Recognition of a LytTR family regulator by a designed minibinder

The target was a LytTR family transcriptional regulator from an Acidobacteriota bacterium, represented by a sequence that may be a single domain of the protein: MRRVLEEVRSAAAPPKYLKRLAVKNASHTFILQTDEIDWIGAAGNYVELHVGRETHLIRERLSHLEQKLDPEKFARVHRSTIVRVERIKTLHPLFNGDYLIVLHTGAKLNASRIYQEKLLSLLTE

The site lay mainly on the target's β-strands and adjoining loops, which offered exposed backbone alongside aromatic, aliphatic and charged side chains. The starting design was an 80-residue minibinder: HSSSYRLDVEIELKGKTYRLTIEAEGDAINIRADSDEALEVAVELARLIAESGRVPDDHEELRRLVQEAVEKVKAEYAAQ

Structure prediction before any mutation:
Amino acid sequence: MRRVLEEVRSAAAPPKYLKRLAVKNASHTFILQTDEIDWIGAAGNYVELHVGRETHLIRERLSHLEQKLDPEKFARVHRSTIVRVERIKTLHPLFNGDYLIVLHTGAKLNASRIYQEKLLSLLTE
Amino acid sequence: HSSSYRLDVEIELKGKTYRLTIEAEGDAINIRADSDEALEVAVELARLIAESGRVPDDHEELRRLVQEAVEKVKAEYAAQ
């Protein structure tokens, strides 16, 4: 008898990647769409969500957030930095093999050699 | 009870005054700049708060961190 390896999946699969985050401020909780994020920084036990003129600090691990974000839209470029690829204006190679990323907002980010492969692959498709 | 607050702080860059709005709820902090010029200070402030590992619960501590962020941004201008 042949063993069937088919797995029955839910017809209404959940979204594979986060589309929204709840962010609190003193007056209310609002929903941040992930496509509003320009870049994400990290220090200590916090991530910094950079959205236009707003910076939201939340207690989270950068690696946890990375796993939940669409890998076709977000790239880890440094141990402390994730960038939304479509917000990149220019890339400038540096002497040490890193890249300087300049975003449309003028923000300047470092893409280290160890982390840059994914970013470069997304840009050469 | 967990504290929450909102603090508006005026800052000065290159002879002009700008405003940062800082809102805290539990472990979450939102910093809003009123202009692109003030945004550099907001980003630096966020970095300082994250490095401290906790949400400032003293407005005087927060104002001091804001001033430290301003001075760091000014130092970057002077180094160019």
């Amino acid at each position: 008898m042949r063993r069937v390896l088919e797995e029955v999946r839910s017809a209404a699969a959940p979204p594979k990647y986060l589309k929204r985050l709840a962010v609190k401020n003193a007056s209310h909780t609002f929903i941040l769409q992930t496509d509003e994020i320009d870049w994400i920084g990290a220090a200590g036990n916090y991530v910094e969500l950079h959205v236009g003129r707003e910076t939201h600090l939340i207690r989270e691990r950068l690696s946890h957030l990375e796993q939940k974000l669409d890998p076709e839209k977000f790239a880890r470029v440094h141990r402390s930095t994730i960038v939304r690829v479509e917000r990149i204006k220019t890339l400038h190679p540096l002497f040490n093999g890193d890249y300087l990323i300049v975003l449309h907002t003028g923000a300047k980010l470092n893409a280290s050699r160890i982390y840059q492969e994914k970013l470069l692959s997304l840009l050469t498709e | 009870h967990s504290s929450s607050y909102r603090l508006d702080v005026e800052i000065e860059l290159k002879g002009k005054t700008y405003r940062l709005t800082i809102e805290a709820e539990g472990d979450a902090i939102n910093i809003r700049a009123d202009s692109d010029e003030a945004l550099e200070v907001a980003v630096e402030l966020a970095r300082l708060i994250a490095e401290s590992g906790r949400v400032p619960d003293d407005h005087e501590e927060l104002r001091r961190l804001v001033q430290e962020a301003v001075e760091k941004v000014k130092a970057e201008y002077a180094a160019q």

The binder's third strand paired with the target through backbone hydrogen bonds to target Arg53, Thr55 and Leu57. Its first helix lay across target Trp39, Ala43, Tyr46, His50, Thr55 and Leu57. All structures and binding changes described here were computed, and none was checked by experiment. Each variant was compared with its parent, the best design up to that point, and substitutions always refer to the binder.

The paired substitutions L39I and R47F were predicted to impair binding severely. In the parent helix, Leu39 rested on target Arg53, and Arg47 formed a salt bridge with target Glu48. Phenylalanine could not supply that charge, but the variant gave no reliable model of the complex, and the two effects could not be separated.

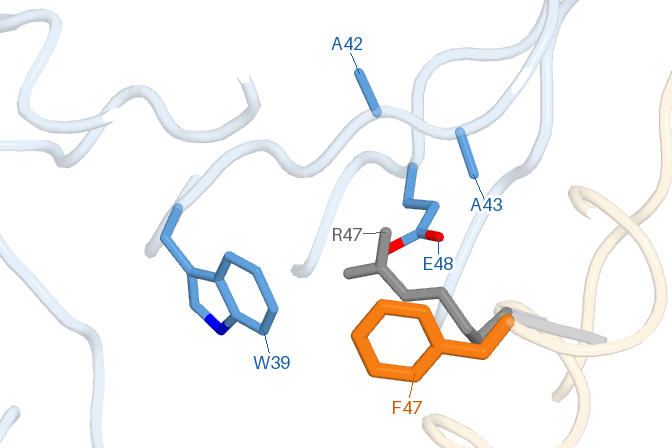
R47F laid onto the parent's pose, with the old side chain in gray, the new one in orange, and target Trp39, Ala42, Ala43 and Glu48 in blue. Each close-up shows one of several predicted models, with close polar atoms joined by dashes; the text goes by what most predictions agree on, which may be fewer bonds.

A28V, in the third strand, was predicted to diminish binding greatly. Binder Ala28 had sat against target Lys24, whereas the valine variant could not be placed with confidence. The extra bulk may have been awkward in this particular parent.

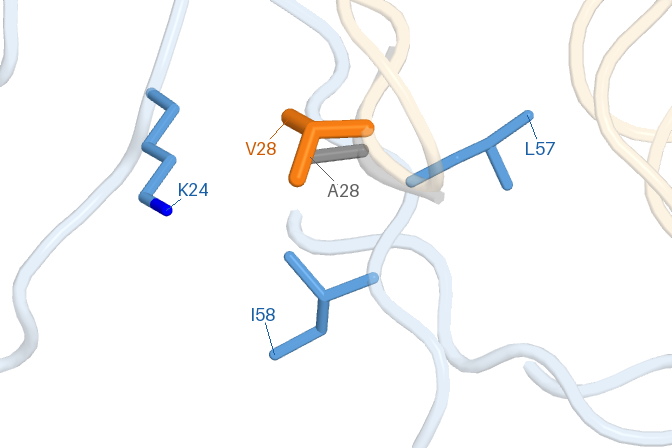
A28V laid onto the parent's pose, with target Lys24, Leu57 and Ile58.

The loop substitution G53L was also predicted to impair binding strongly. Binder Gly53 had only grazed target Tyr46 and Arg59, yet with leucine the binding mode became uncertain. The loop may have needed glycine's small size or its ability to adopt unusual backbone angles.

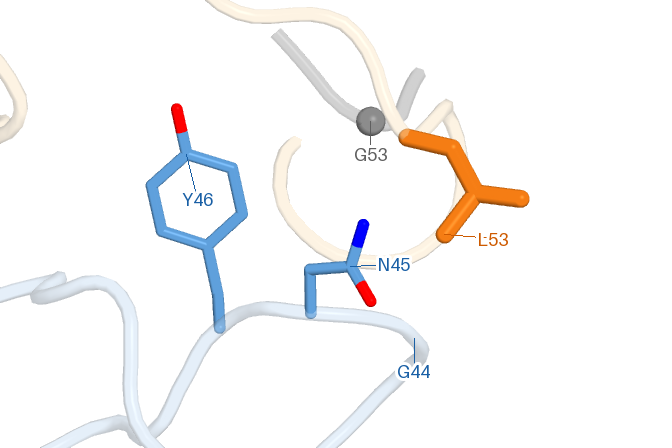
G53L beside target Gly44, Asn45 and Tyr46.

With D36Q, predicted binding diminished sharply. Asp36 of the binder helix had formed a salt bridge with target Arg53, and no dependable complex emerged without it. Glutamine can form hydrogen bonds but is neutral, which suggested that the charge mattered.

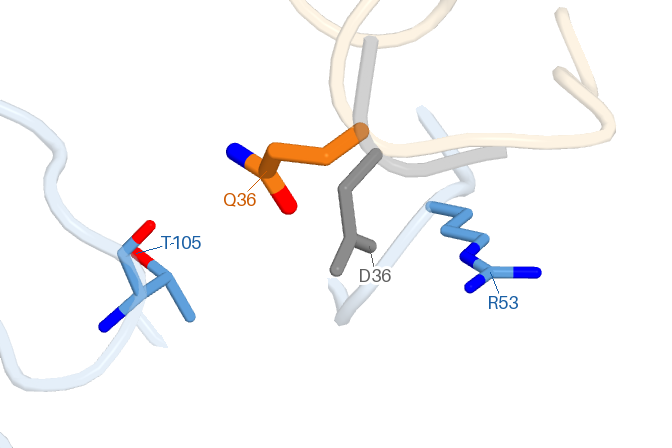
D36Q superimposed on the parent's pose, with target Arg53 and Thr105.

L39F was predicted to impair binding substantially. Binder Leu39 had lain against target Arg53, whose long side chain offers some nonpolar surface. A larger, rigid ring may have fitted there poorly, although the model was too uncertain to show how.

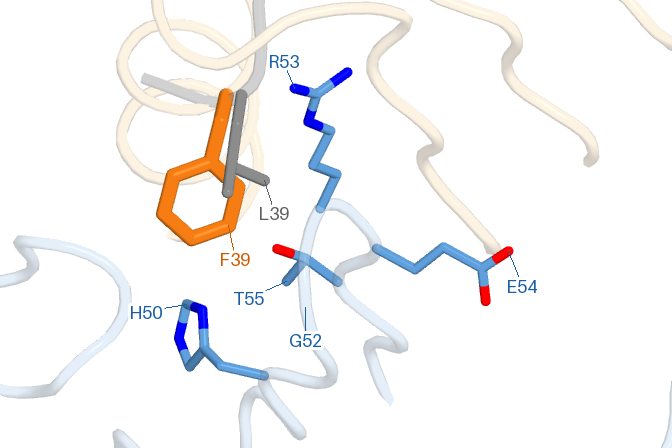
L39F among target His50, Gly52, Arg53, Glu54 and Thr55.

In the first strand, Y5R was predicted to diminish binding greatly. Binder Tyr5 had made only glancing contact with target Ala26, too little to explain why the variant lacked a well-defined complex. An effect on the binder's own fold was one possibility.

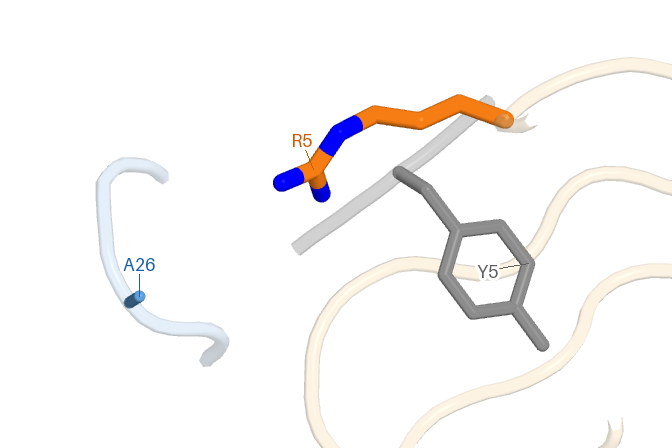
Y5R near target Ala26.

I29M was predicted to impair binding severely. Binder Ile29 had met target Leu57 through both a backbone hydrogen bond and side-chain packing. The variant could not be positioned reliably, perhaps because the longer methionine interfered with close pairing of the strands.

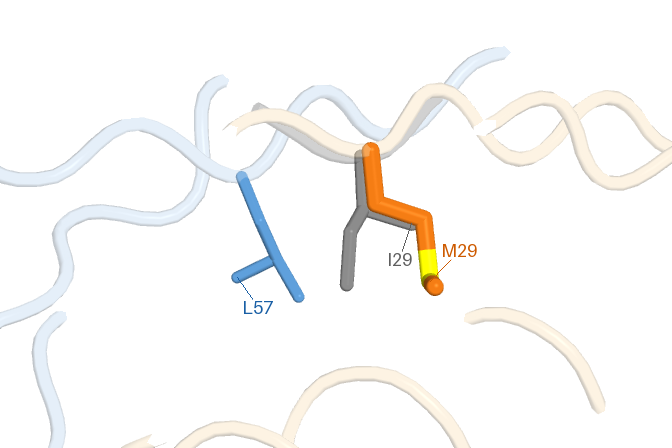
I29M laid onto the parent's pose, with target Leu57.

E23D, in the second strand, was predicted to diminish binding. Binder Glu23 had hydrogen-bonded to target Asn25 and packed against both it and Ala26. Aspartate retained only the packing with Asn25, suggesting that it was too short to reach as glutamate had.

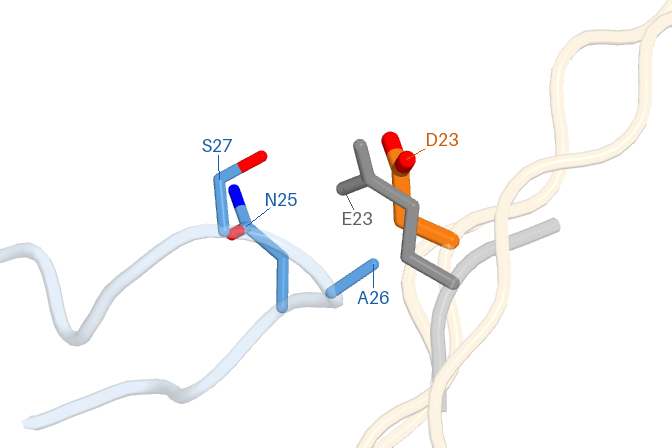
E23D beside target Asn25, Ala26 and Ser27.

The helix substitution V43Y was predicted to impair binding greatly. Binder Val43 had nestled against the rings of target Trp39 and His50. Tyrosine was probably too large for that space, and no trustworthy bound arrangement was found.

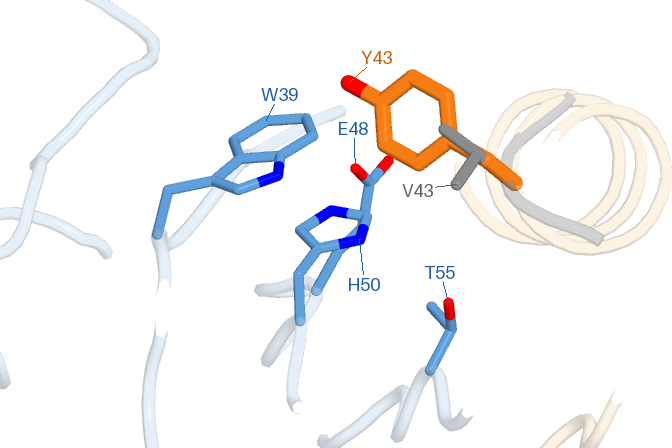
V43Y superimposed on the parent's pose, with target Trp39, Glu48, His50 and Thr55.

Together, I29A and D34E were predicted to improve binding. Binder Ala29 preserved the backbone bond and packing with target Leu57, while Glu34, in a binder loop, kept the backbone hydrogen bond with target Arg53. A smaller residue at position 29 may have let the strands settle together, but the contacts did not explain the gain, and neither substitution was tested alone. This variant became the parent.

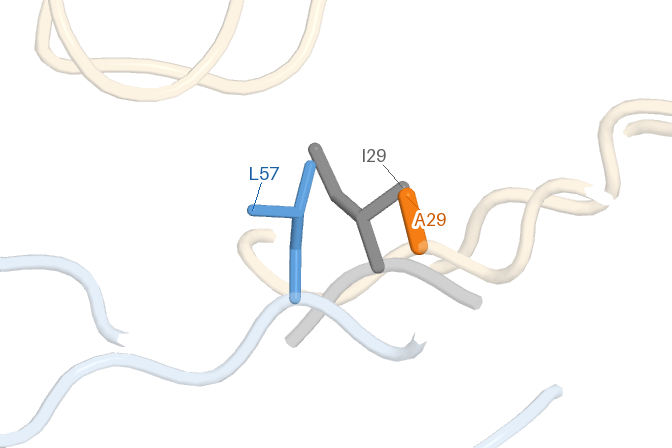
I29A against target Leu57.

E51Q was predicted to leave binding essentially unchanged. Glutamate and glutamine at this helix position each just brushed target Ala43, so the charge appeared to contribute little. The parent was retained.

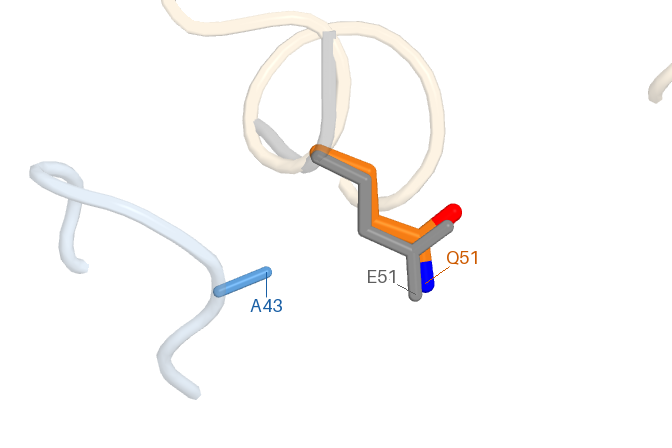
E51Q near target Ala43.

The combination of A29T and G53L was predicted to diminish binding sharply. Binder Ala29 had paired with target Leu57, and Gly53 had lightly touched target Tyr46 and Arg59; the variant's contacts could not be assigned with confidence. G53L had been damaging alone in the earlier parent, so the result said little about threonine.

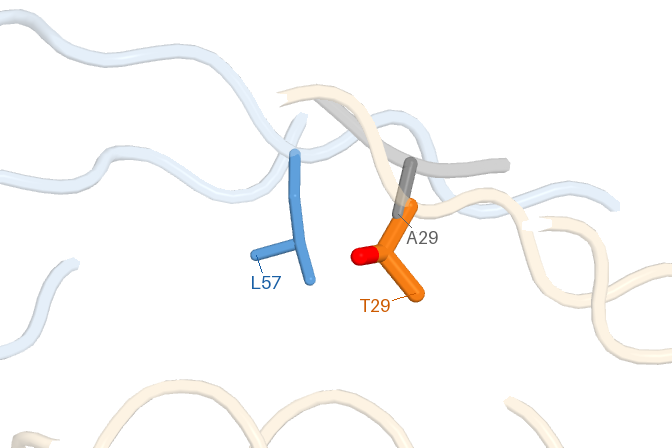
A29T laid onto the parent's pose, with target Leu57.

N30T was predicted to boost binding. Like the asparagine it replaced, binder Thr30 hydrogen-bonded to target His56 and packed against it. The gain may instead have come from threonine's β-branched side chain, which favors strand geometry and could have steadied the pairing strand. The substitution joined I29A and D34E in the new parent.

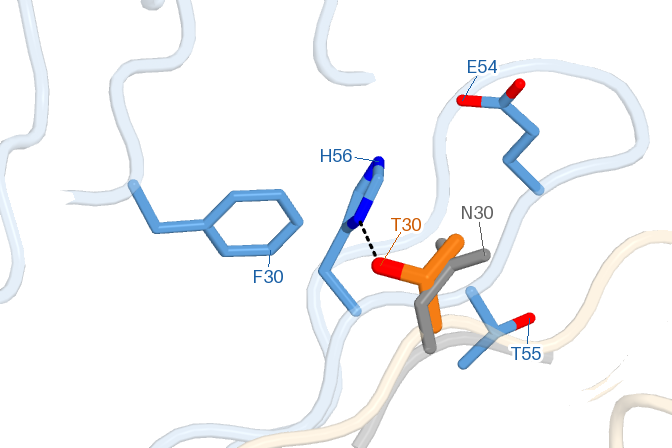
N30T with target Phe30, Glu54, Thr55 and His56.

D27E with A28V made little difference to predicted binding. Binder Glu27 kept the salt bridge to target Arg59 and packed against that residue, but lost the backbone hydrogen bond with target Tyr46. Binder Val28 leaned on target Lys24, where alanine had only skimmed target Leu57, and binder Ala46 gained contact with target Glu48. The changes seemed to cancel, and neither substitution was kept.

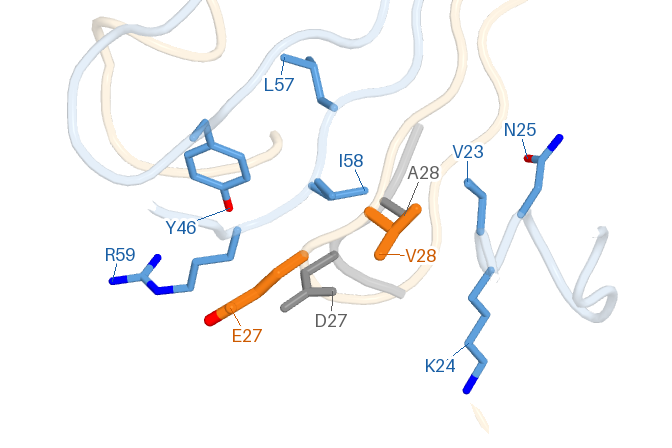
D27E and A28V with target residues including Lys24, Tyr46, Leu57 and Arg59.

A33G was predicted to impair binding. The backbone bond from this strand position to target Arg53 survived, and binder Glu25 even gained packing and a salt bridge with target Lys24. The contacts therefore did not account for the loss, though glycine's flexibility may have loosened the pairing strand.

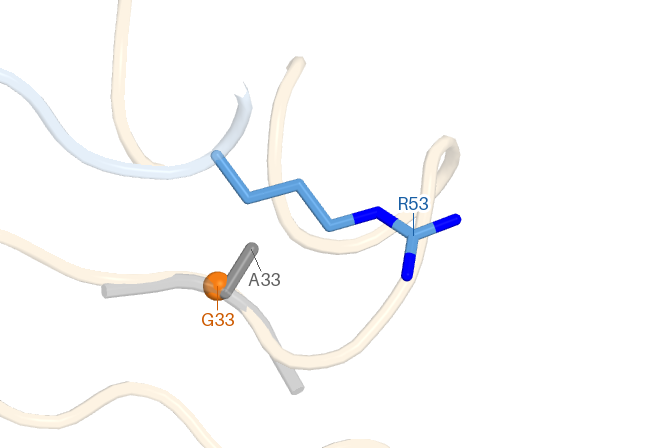
A33G beside target Arg53.

A46I was predicted to diminish binding greatly. Ala46 of the binder helix had rested on target Thr55 and Leu57, whereas isoleucine met Glu48 and Leu57. Binder Ala29 lost its packing with target Leu57, as did binder Val55 with target Tyr46. Binder Asp27 exchanged its backbone bond with that tyrosine for another hydrogen bond, and binder Glu25 reached target Asn25. The larger side chain appeared to have pushed neighboring contacts apart.

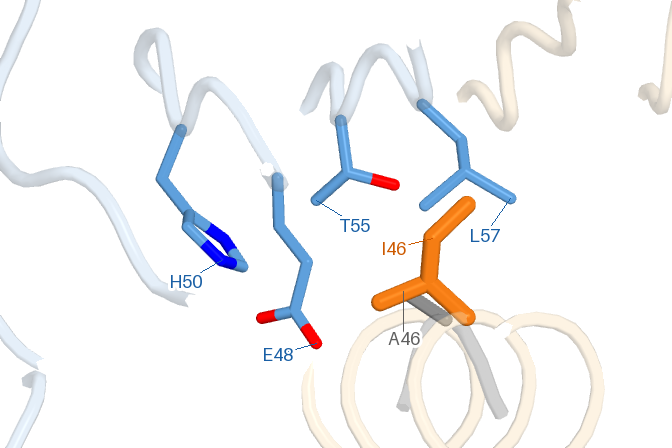
A46I among target Glu48, His50, Thr55 and Leu57.

A28V alone, now in the parent carrying three substitutions, was predicted to leave binding about the same. Valine traded alanine's marginal contact with target Leu57 for packing against target Asn25, while binder Asp27 lost its backbone bond with target Tyr46. It was not adopted, but the contrast with its severe effect in the starting design suggested that tolerance here depended on the surrounding sequence.

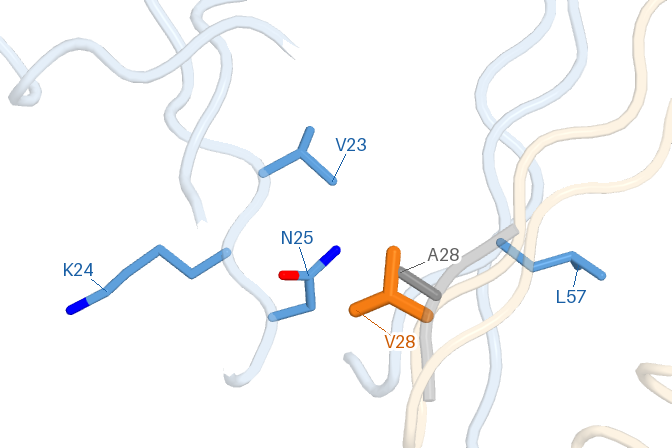
A28V with target Val23, Lys24, Asn25 and Leu57.

I31L had no appreciable effect on predicted binding. Both isoleucine and leucine made the backbone hydrogen bond to target Thr55, an interaction apparently indifferent to the branching of these two side chains. The parent was retained.

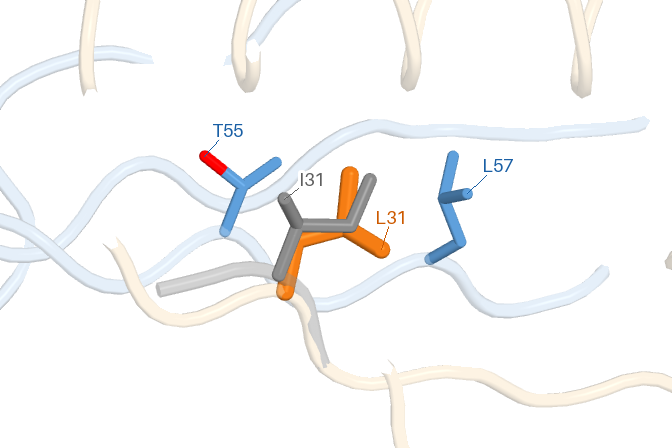
I31L beside target Thr55 and Leu57.

The best design thus carried I29A, D34E and N30T. Its interface was modelled with confidence, and it was predicted to bind far better than the starting design. Its sequence was: HSSSYRLDVEIELKGKTYRLTIEAEGDAATIRAESDEALEVAVELARLIAESGRVPDDHEELRRLVQEAVEKVKAEYAAQ

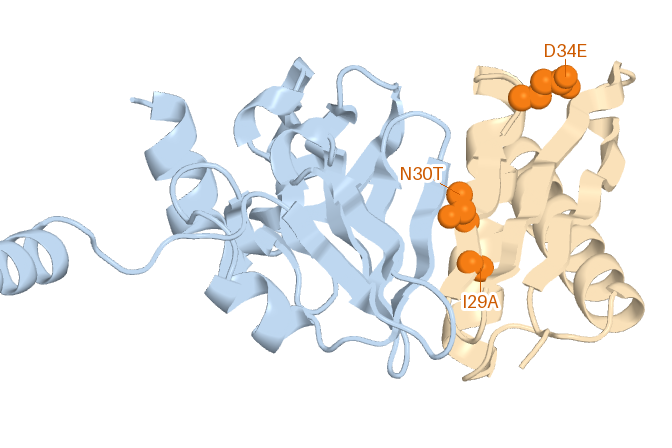
The final complex, with the target in pale blue, the binder in pale orange, and the side chains introduced by I29A, N30T and D34E as orange spheres.

For this target, the predictions favored a binder strand whose positions 29, 31 and 33 paired with the backbone of target Leu57, Thr55 and Arg53. Alanine at 29 did well in company with glutamate at 34, threonine at 30 was preferred opposite target His56, and either isoleucine or leucine served at 31. On the binder helix, they favored compact nonpolar residues: Leu39 against target Arg53, Val43 against target Trp39 and His50, and Ala46 over target Thr55 and Leu57. Binder Ile49, Ala50 and Val55 extended this surface but were never varied.

The favored design also placed acidic residues at binder positions 27 and 36, facing target Arg59 and Arg53, and kept an untested salt bridge from binder Arg32 to target Glu54. Binder Gly53 added a backbone hydrogen bond with target Arg59. The predictions argued against added bulk at binder positions 39, 43, 46 and 53, methionine at 29, glycine at 33 and loss of the charge at 36, and, at least in the starting design, against arginine at 5 and a shorter acid at 23.